# Designing a nanobody against a four helix bundle protein

The target, a four helix bundle protein: MRNFRDLDIWKDARILVKEIYILTESLPENEKFGLISQINRCAISIPSNIAEGCAKSSNKDFCRFLEISLGSCYELETQLILCSDLEFISLEIAETKIIFIKNLERKIGSFINFLKKNNP

The starting nanobody, numbered sequentially along its chain: QLQLVESGGGLVQAGGSMRLSCAASGFKAILFMGWHRQAPGKQRELVAKIANRNAKYDDSVKGRFTISRDNTKNTVYLQMNSLKVEDTAVYYCAARESLPYSYIRYWGQGTQVTVSS

The two are predicted to dock like this:
């Protein structure tokens, strides 16, 4: 229960980080310190905040960190849409990764609701 | 049913040119296509890859090799100019799909390129 390595959301977030690092290899080299850097950092924050939340003594604090992770999912989704708008990736490619992100968002949201319901 | 089929390899004299082709079938959304090569006794190494409009090259082939992609046919090409004996290798087509996961890489069977002096 307190082991973050057992959480499906943490496992999914690890896969997402790998997927995003592969995706950002497709972006132009001149974005190295722009979108590439921002997107990779955003992706890393997702599993990082899930893990950090597990160390908190209260469900309230745990939920706060899960909400930070959820916020990073929204930020990442936005950044992929921007990559498509800028024609760095196709809309089709962006949508394939956004599907994965949205599934993770649902799982994080459900976990937050569970925690709030059982220990406000 | 996912398939990568290379063609165009063979024997060529140093200084010559050769064009490799790789046709992909059964893929839904390809993120990368590219070429790797493996010389005798060496590890397989990236030669070039292309995603959307971005091509990347190993330093050893920059200026001599050009990768291009025909998205309507899901085909990638490698134009190899100014060939050197050191370019002798088996050349493998590679692809990364976007679904379900991009960390899975698919390979063709390889085509031999031999550059004679």
């Amino acid at each position: 229960m307190r082991n973050f390595r057992d959480l499906d959301i943490w496992k999914d977030a690890r896969i997402l980080v790998k997927e995003i690092y592969i995706l950002t290899e497709s972006l132009p080299e001149n974005e190295k310190f722009g979108l590439i850097s921002q997107i990779n950092r955003c992706a890393i924050s997702i599993p990082s905040n899930i893990a950090e939340g597990c160390a908190k003594s209260s469900n309230k604090d745990f939920c706060r960190f899960l909400e930070i992770s959820l916020g990073s999912c929204y930020e990442l989704e936005t950044q992929l849409i921007l990559c498509s708008d800028l024609e760095f990736i196709s809309l089709e490619i962006a949508e394939t990764k956004i599907i994965f992100i949205k599934n993770l968002e649902r799982k994080i949201g459900s976990f937050i609701n569970f925690l709030k319901k059982n220990n406000p | 049913q996912l398939q990568l089929v290379e063609s165009g390899g063979g024997l060529v004299q140093a200084g010559g040119s050769m064009r490799l082709s790789c046709a992909a079938s059964g893929f839904k959304a390809i993120l990368f296509m590219g070429w790797h090569r493996q010389a005798p006794g060496k590890q397989r190494e990236l030669v070039a890859k292309i995603a959307n409009r971005n091509a990347k090259y190993d330093d050893s082939v920059k200026g001599r090799f050009t990768i291009s992609r025909d998205n309507t046919k899901n085909t990638v090409y490698l134009q190899m100019n100014s060939l050197k004996v050191e370019d002798t290798a088996v050349y493998y087509c590679a692809a990364r799909e976007s679904l379900p996961y991009s960390y899975i890489r698919y390979w063709g069977q390889g085509t031999q390129v031999t550059v004679s002096s």

All structures and binding outcomes here come from predictions of the interface, and none has been checked by experiment.

## 1. What does A29->R + K56->R do to the starting design?

The mutant is less likely to bind, by the model. In CDR1, R29 keeps alanine's contact with target E92 and adds a hydrogen bond to target T96, while R56 in CDR2 bonds to the target's E25 backbone as lysine did. CDR3 contacts around target T96 rearrange, which may be the cost, but neither substitution is isolated.

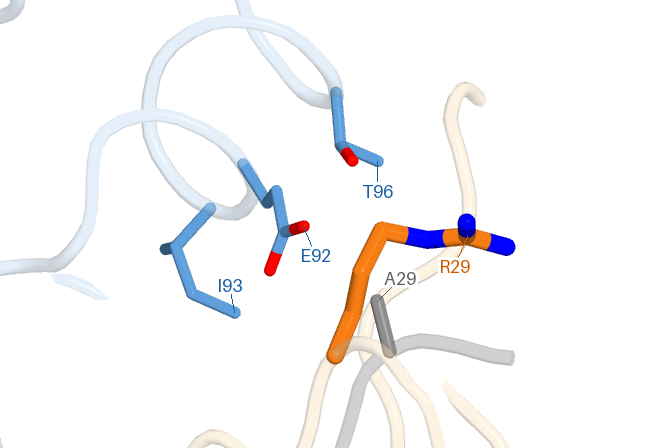
A29->R beside target E92, I93 and T96, with the old side chain gray, the new one orange and target residues blue. Dashes in these pictures mark polar contacts in a single prediction; the text goes by what most predictions agree on, which may be fewer bonds.

## 2. How does S98->R fare in CDR3?

A much weaker binder is expected. Binder S98 rests against target T96 and hydrogen-bonds through its backbone to target K97. With arginine, the nanobody cannot be placed reliably, perhaps because a long, positive side chain fits poorly beside that lysine.

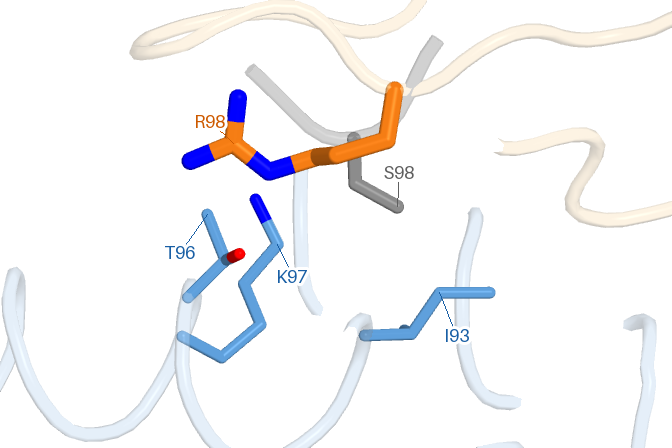
S98->R with target I93, T96 and K97.

## 3. What comes of I30->F + F32->R in CDR1?

By the model, binding becomes far less likely. Originally, binder I30 only grazes target I93, and F32 lies against target E25 and S26. The mutant has no dependable binding position, so its contacts cannot show which substitution does the damage.

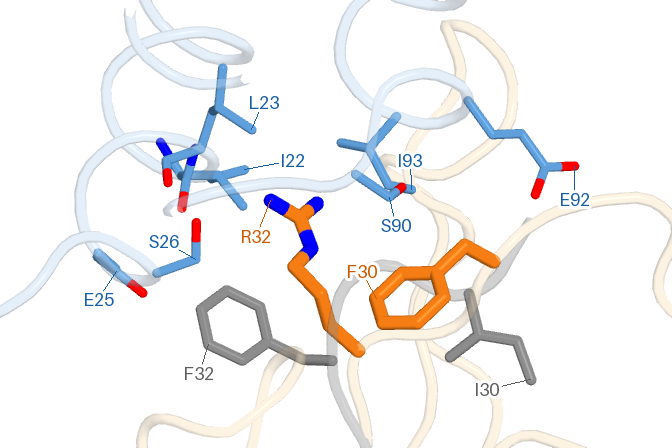
I30->F + F32->R, laid onto the earlier design's pose, near target I22, E25, S26 and I93.

## 4. What happens with S102->T + Y103->R?

This CDR3 mutant is expected to be a weaker binder. Binder S102 hydrogen-bonds to target E19 and K97, whereas T102 hardly reaches E19. R103 gains a salt bridge to target E19, but loses tyrosine's backbone bond to it and puts a positive charge near target K18. Lost bonds and repulsion could both contribute.

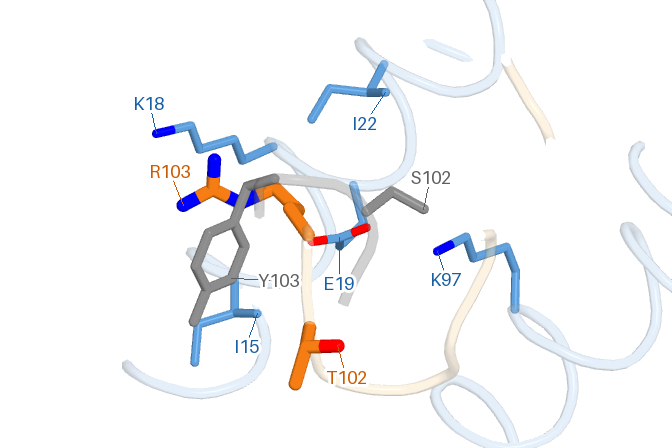
S102->T + Y103->R among target K18, E19, I22 and K97.

## 5. How does S98->M compare?

It is more likely to bind, by the model, and replaces the starting sequence as the working design. Where serine met target T96 and K97, methionine also reaches target L23 and I93. Its flexible, uncharged chain plausibly suits this nonpolar patch in a way that arginine does not.

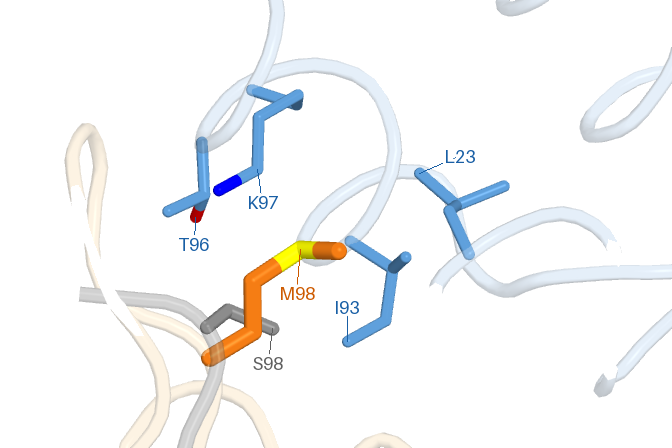
S98->M with target L23, I93, T96 and K97.

## 6. What is the effect of R96->L?

A stronger binder is expected, so this CDR3 substitution joins the working design. Arginine lay against target I22, which leucine only brushes, so direct contact does not explain the gain. Neighbouring loops may settle differently: binder N52 now meets target I89, and the binder's S102 backbone bonds to target K97.

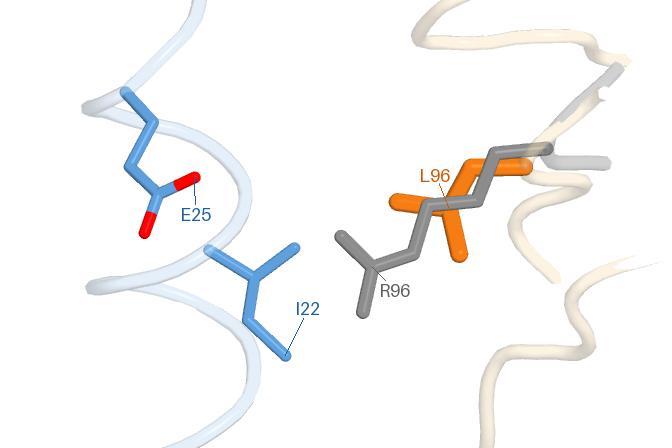
R96->L near target I22 and E25.

## 7. Where does R53->V + S102->G lead?

The mutant is about as likely to bind, by the model, and is not kept. In CDR2, V53 trades a salt bridge with target E87 for nonpolar contact with target P28 and F88. In CDR3, G102 preserves the bonds to target E19 and K97, which come from its backbone and need no side chain.

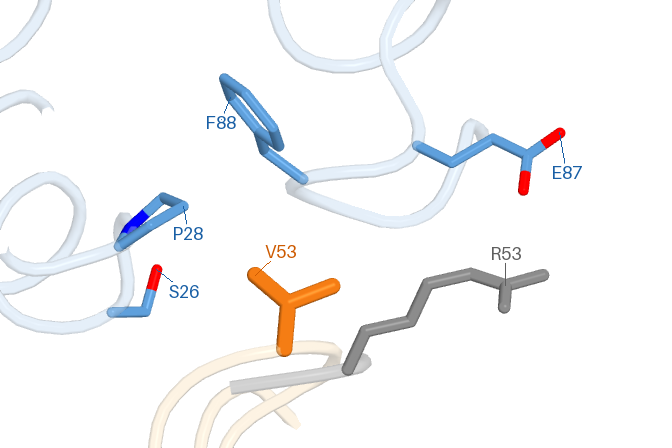
R53->V with target S26, P28, E87 and F88.

## 8. What about K56->F in CDR2?

Expected binding strength is essentially unchanged, and the working design keeps lysine. Phenylalanine gives up the hydrogen bond to the target's E25 backbone and leans on target S26 instead, suggesting that this bond is replaceable.

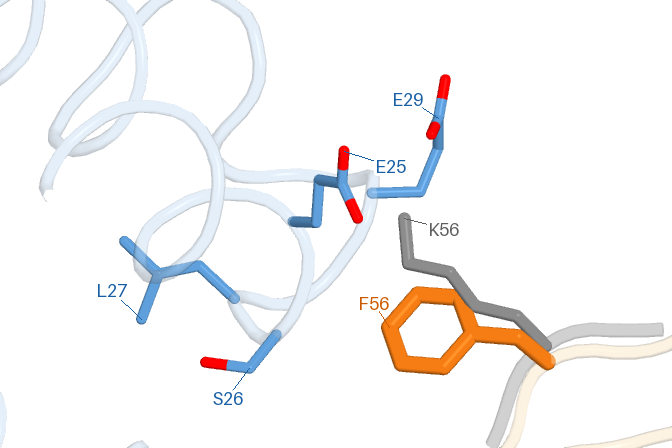
K56->F beside target E25, S26, L27 and E29.

## 9. How does CDR3 respond to P100->Y?

By the model, the likelihood of binding stays level, so proline remains. Both residues touch target I99 and bond through their backbone to target K97. Tyrosine leaves target T96 for target F100 and a hydrogen bond to N103, but binder Y101 and S102 lose contacts, possibly cancelling the gain.

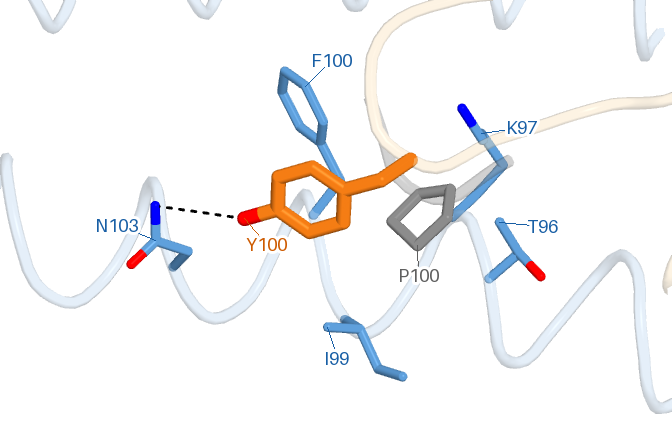
P100->Y with target T96, K97, I99, F100 and N103.

## 10. What follows from N52->S?

The mutant is expected to bind about as strongly and is set aside. In CDR2, N52 bonds to the target's E87 backbone and touches target I89. The shorter serine merely skims target F88, I89 and S90, so asparagine's contacts appear dispensable.

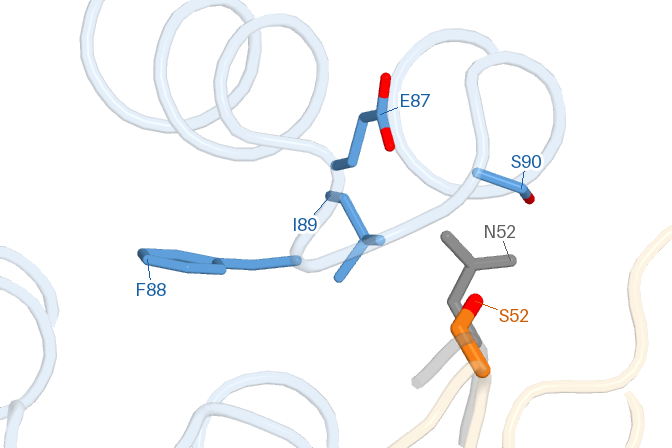
N52->S near target E87, F88, I89 and S90.

## 11. How does F32->R + P100->L turn out?

It is less likely to bind, by the model. R32 replaces aromatic packing with hydrogen bonds and a salt bridge to target E25, while binder K49 loses its own bridge to that glutamate. L100 keeps target I99 and K97 and exchanges T96 for F100. Competition for E25 is a possible cause, though the leucine may also matter.

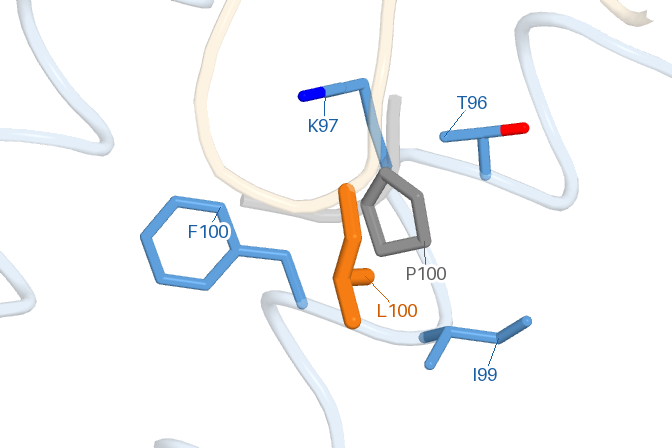
P100->L with target T96, K97, I99 and F100.

## 12. What does L31->R do in CDR1?

The mutant is expected to be a far weaker binder. Leucine nestles among target I22, S26 and I93, and with arginine no trustworthy arrangement of the complex emerges. Burying a charge between isoleucines is probably too costly.

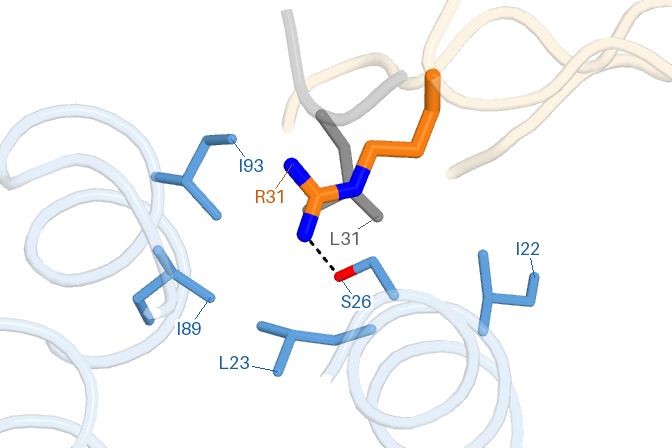
L31->R among target I22, L23, S26, I89 and I93.

## 13. And L31->F + K49->R?

Binding is much less likely, by the model. F31 retains leucine's partners and adds target L23, and R49 in CDR2 retains the salt bridge to target E25, so these contacts do not explain the drop. Losses at binder N52, R53 and S102 hint that extra bulk at either position shifts the loops.

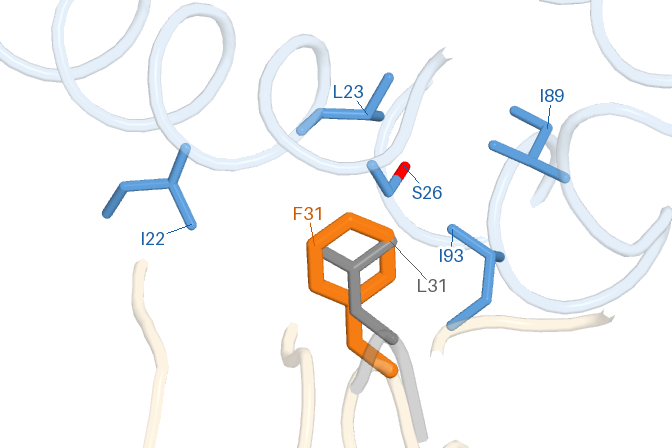
L31->F among target I22, L23, S26, I89 and I93.

## 14. What results from R53->V + M98->A?

This mutant is expected to be a stronger binder, and both substitutions enter the working design. V53 again swaps the target E87 salt bridge for target P28 and F88. A98 gives up methionine's packing against target I93 and K97, while binder A29 gains contact with I93. New hydrogen bonds run from binder N54 and Y103 to the target backbone at E25 and E19, respectively. Smaller side chains may let the loops seat better, but neither substitution can take the credit alone.

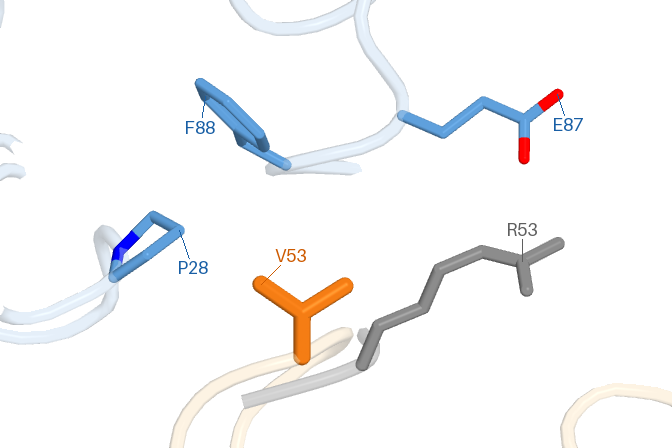
R53->V beside target P28, E87 and F88.

## 15. How does L99->Q fare?

The model finds it about equally likely to bind, and leucine stays. Either residue at this CDR3 position bonds to target K97 through its backbone, which probably explains why a polar side chain serves as well as a greasy one.

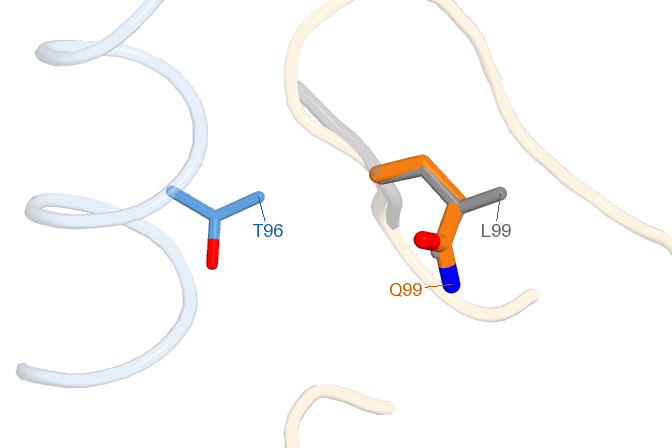
L99->Q near target T96.

## 16. What happens with N52->R + A98->S?

Expected strength holds steady, and neither substitution is carried forward. R52 keeps the bond to the target's E87 backbone and adds a salt bridge to its side chain, while S98 forms a hydrogen bond to target T96 that alanine could not. Contacts lost by binder N54 and P100 may offset these additions.

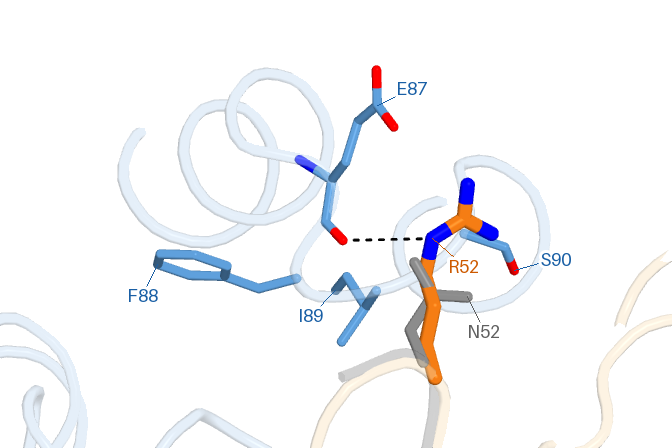
N52->R with target E87, F88, I89 and S90.

## 17. What is the effect of F32->K + L99->D?

A weaker binder is expected. K32 exchanges the ring's packing for a salt bridge to target E25, and binder K49 loses its bridge, just as with R32. D99 keeps the backbone bond to target K97, but binder V53 comes away from target P28 and F88. The pattern casts suspicion on positive charge at position 32, although it is never tested alone.

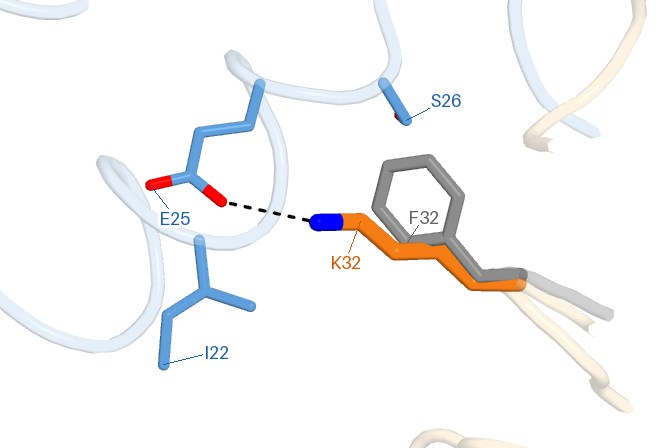
F32->K beside target I22, E25 and S26.

## 18. What comes of N54->M in CDR2?

By the model, the mutant is about as likely to bind, so asparagine is retained. Binder N54 bonds to the target backbone at E25 and L27 and touches P28, whereas methionine simply rests on target S26. The contacts leave it unclear why losing those bonds costs so little.

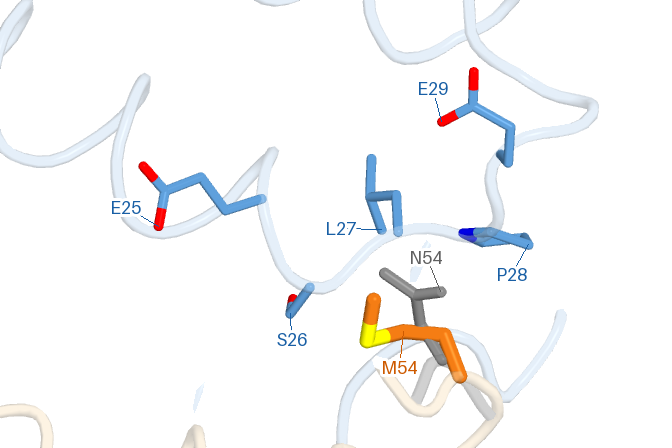
N54->M with target E25, S26, L27, P28 and E29.

## 19. How does K56->H compare?

It is expected to be a comparable binder, leaving the working design as it is. Histidine keeps the hydrogen bond to the target's E25 backbone but lacks lysine's salt bridge. As with phenylalanine, the result suggests that charge is optional here.

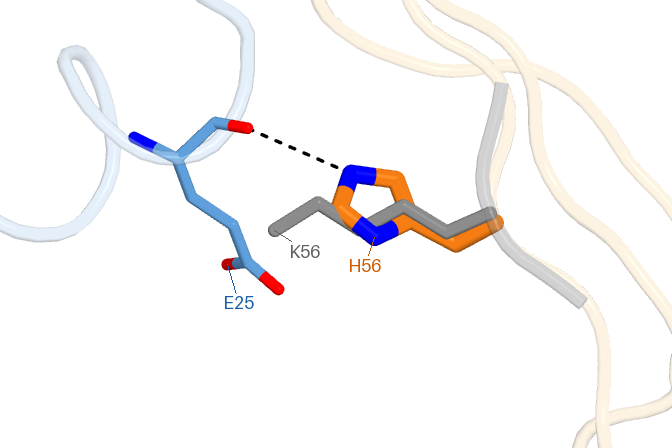
K56->H next to target E25.

## Which design comes out best?

The best carries R53->V + R96->L + S98->A relative to the start. It is expected to be a far stronger binder than the starting nanobody, and its interface is predicted with confidence.

Its sequence: QLQLVESGGGLVQAGGSMRLSCAASGFKAILFMGWHRQAPGKQRELVAKIANVNAKYDDSVKGRFTISRDNTKNTVYLQMNSLKVEDTAVYYCAALEALPYSYIRYWGQGTQVTVSS

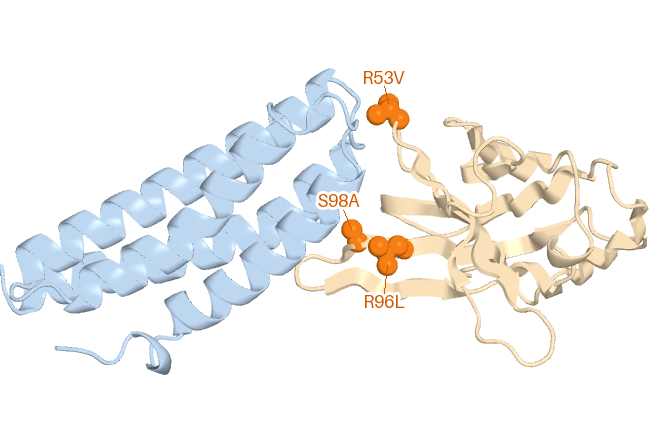
The whole final complex, with the target pale blue, the binder pale orange and side chains that differ from the start as orange spheres.

## What does this target want from a binder?

The predictions favor a nonpolar centre: binder L31 against target I22, S26 and I93, with aromatic F32 alongside and K49 paired with target E25. In CDR3, they favor backbone bonds from binder L99 and S102 to target K97, and from S102 to target E19. Binder Y101 covers target F100, and Y103 lies across target E19 and I22.

Uncharged residues do best in the model at binder positions 53, 96 and 98, with valine, leucine and alanine the preferred combination. Binder positions 52, 54, 56, 99 and 100 tolerate the single substitutions tried.

The predictions argue most clearly against arginine at binder positions 31 and 98. Paired substitutions also cast doubt on positive charge at 32 or 103 and on added bulk at 31 or 49. An extra salt bridge alone is no sign of stronger predicted binding, especially when it displaces an existing one.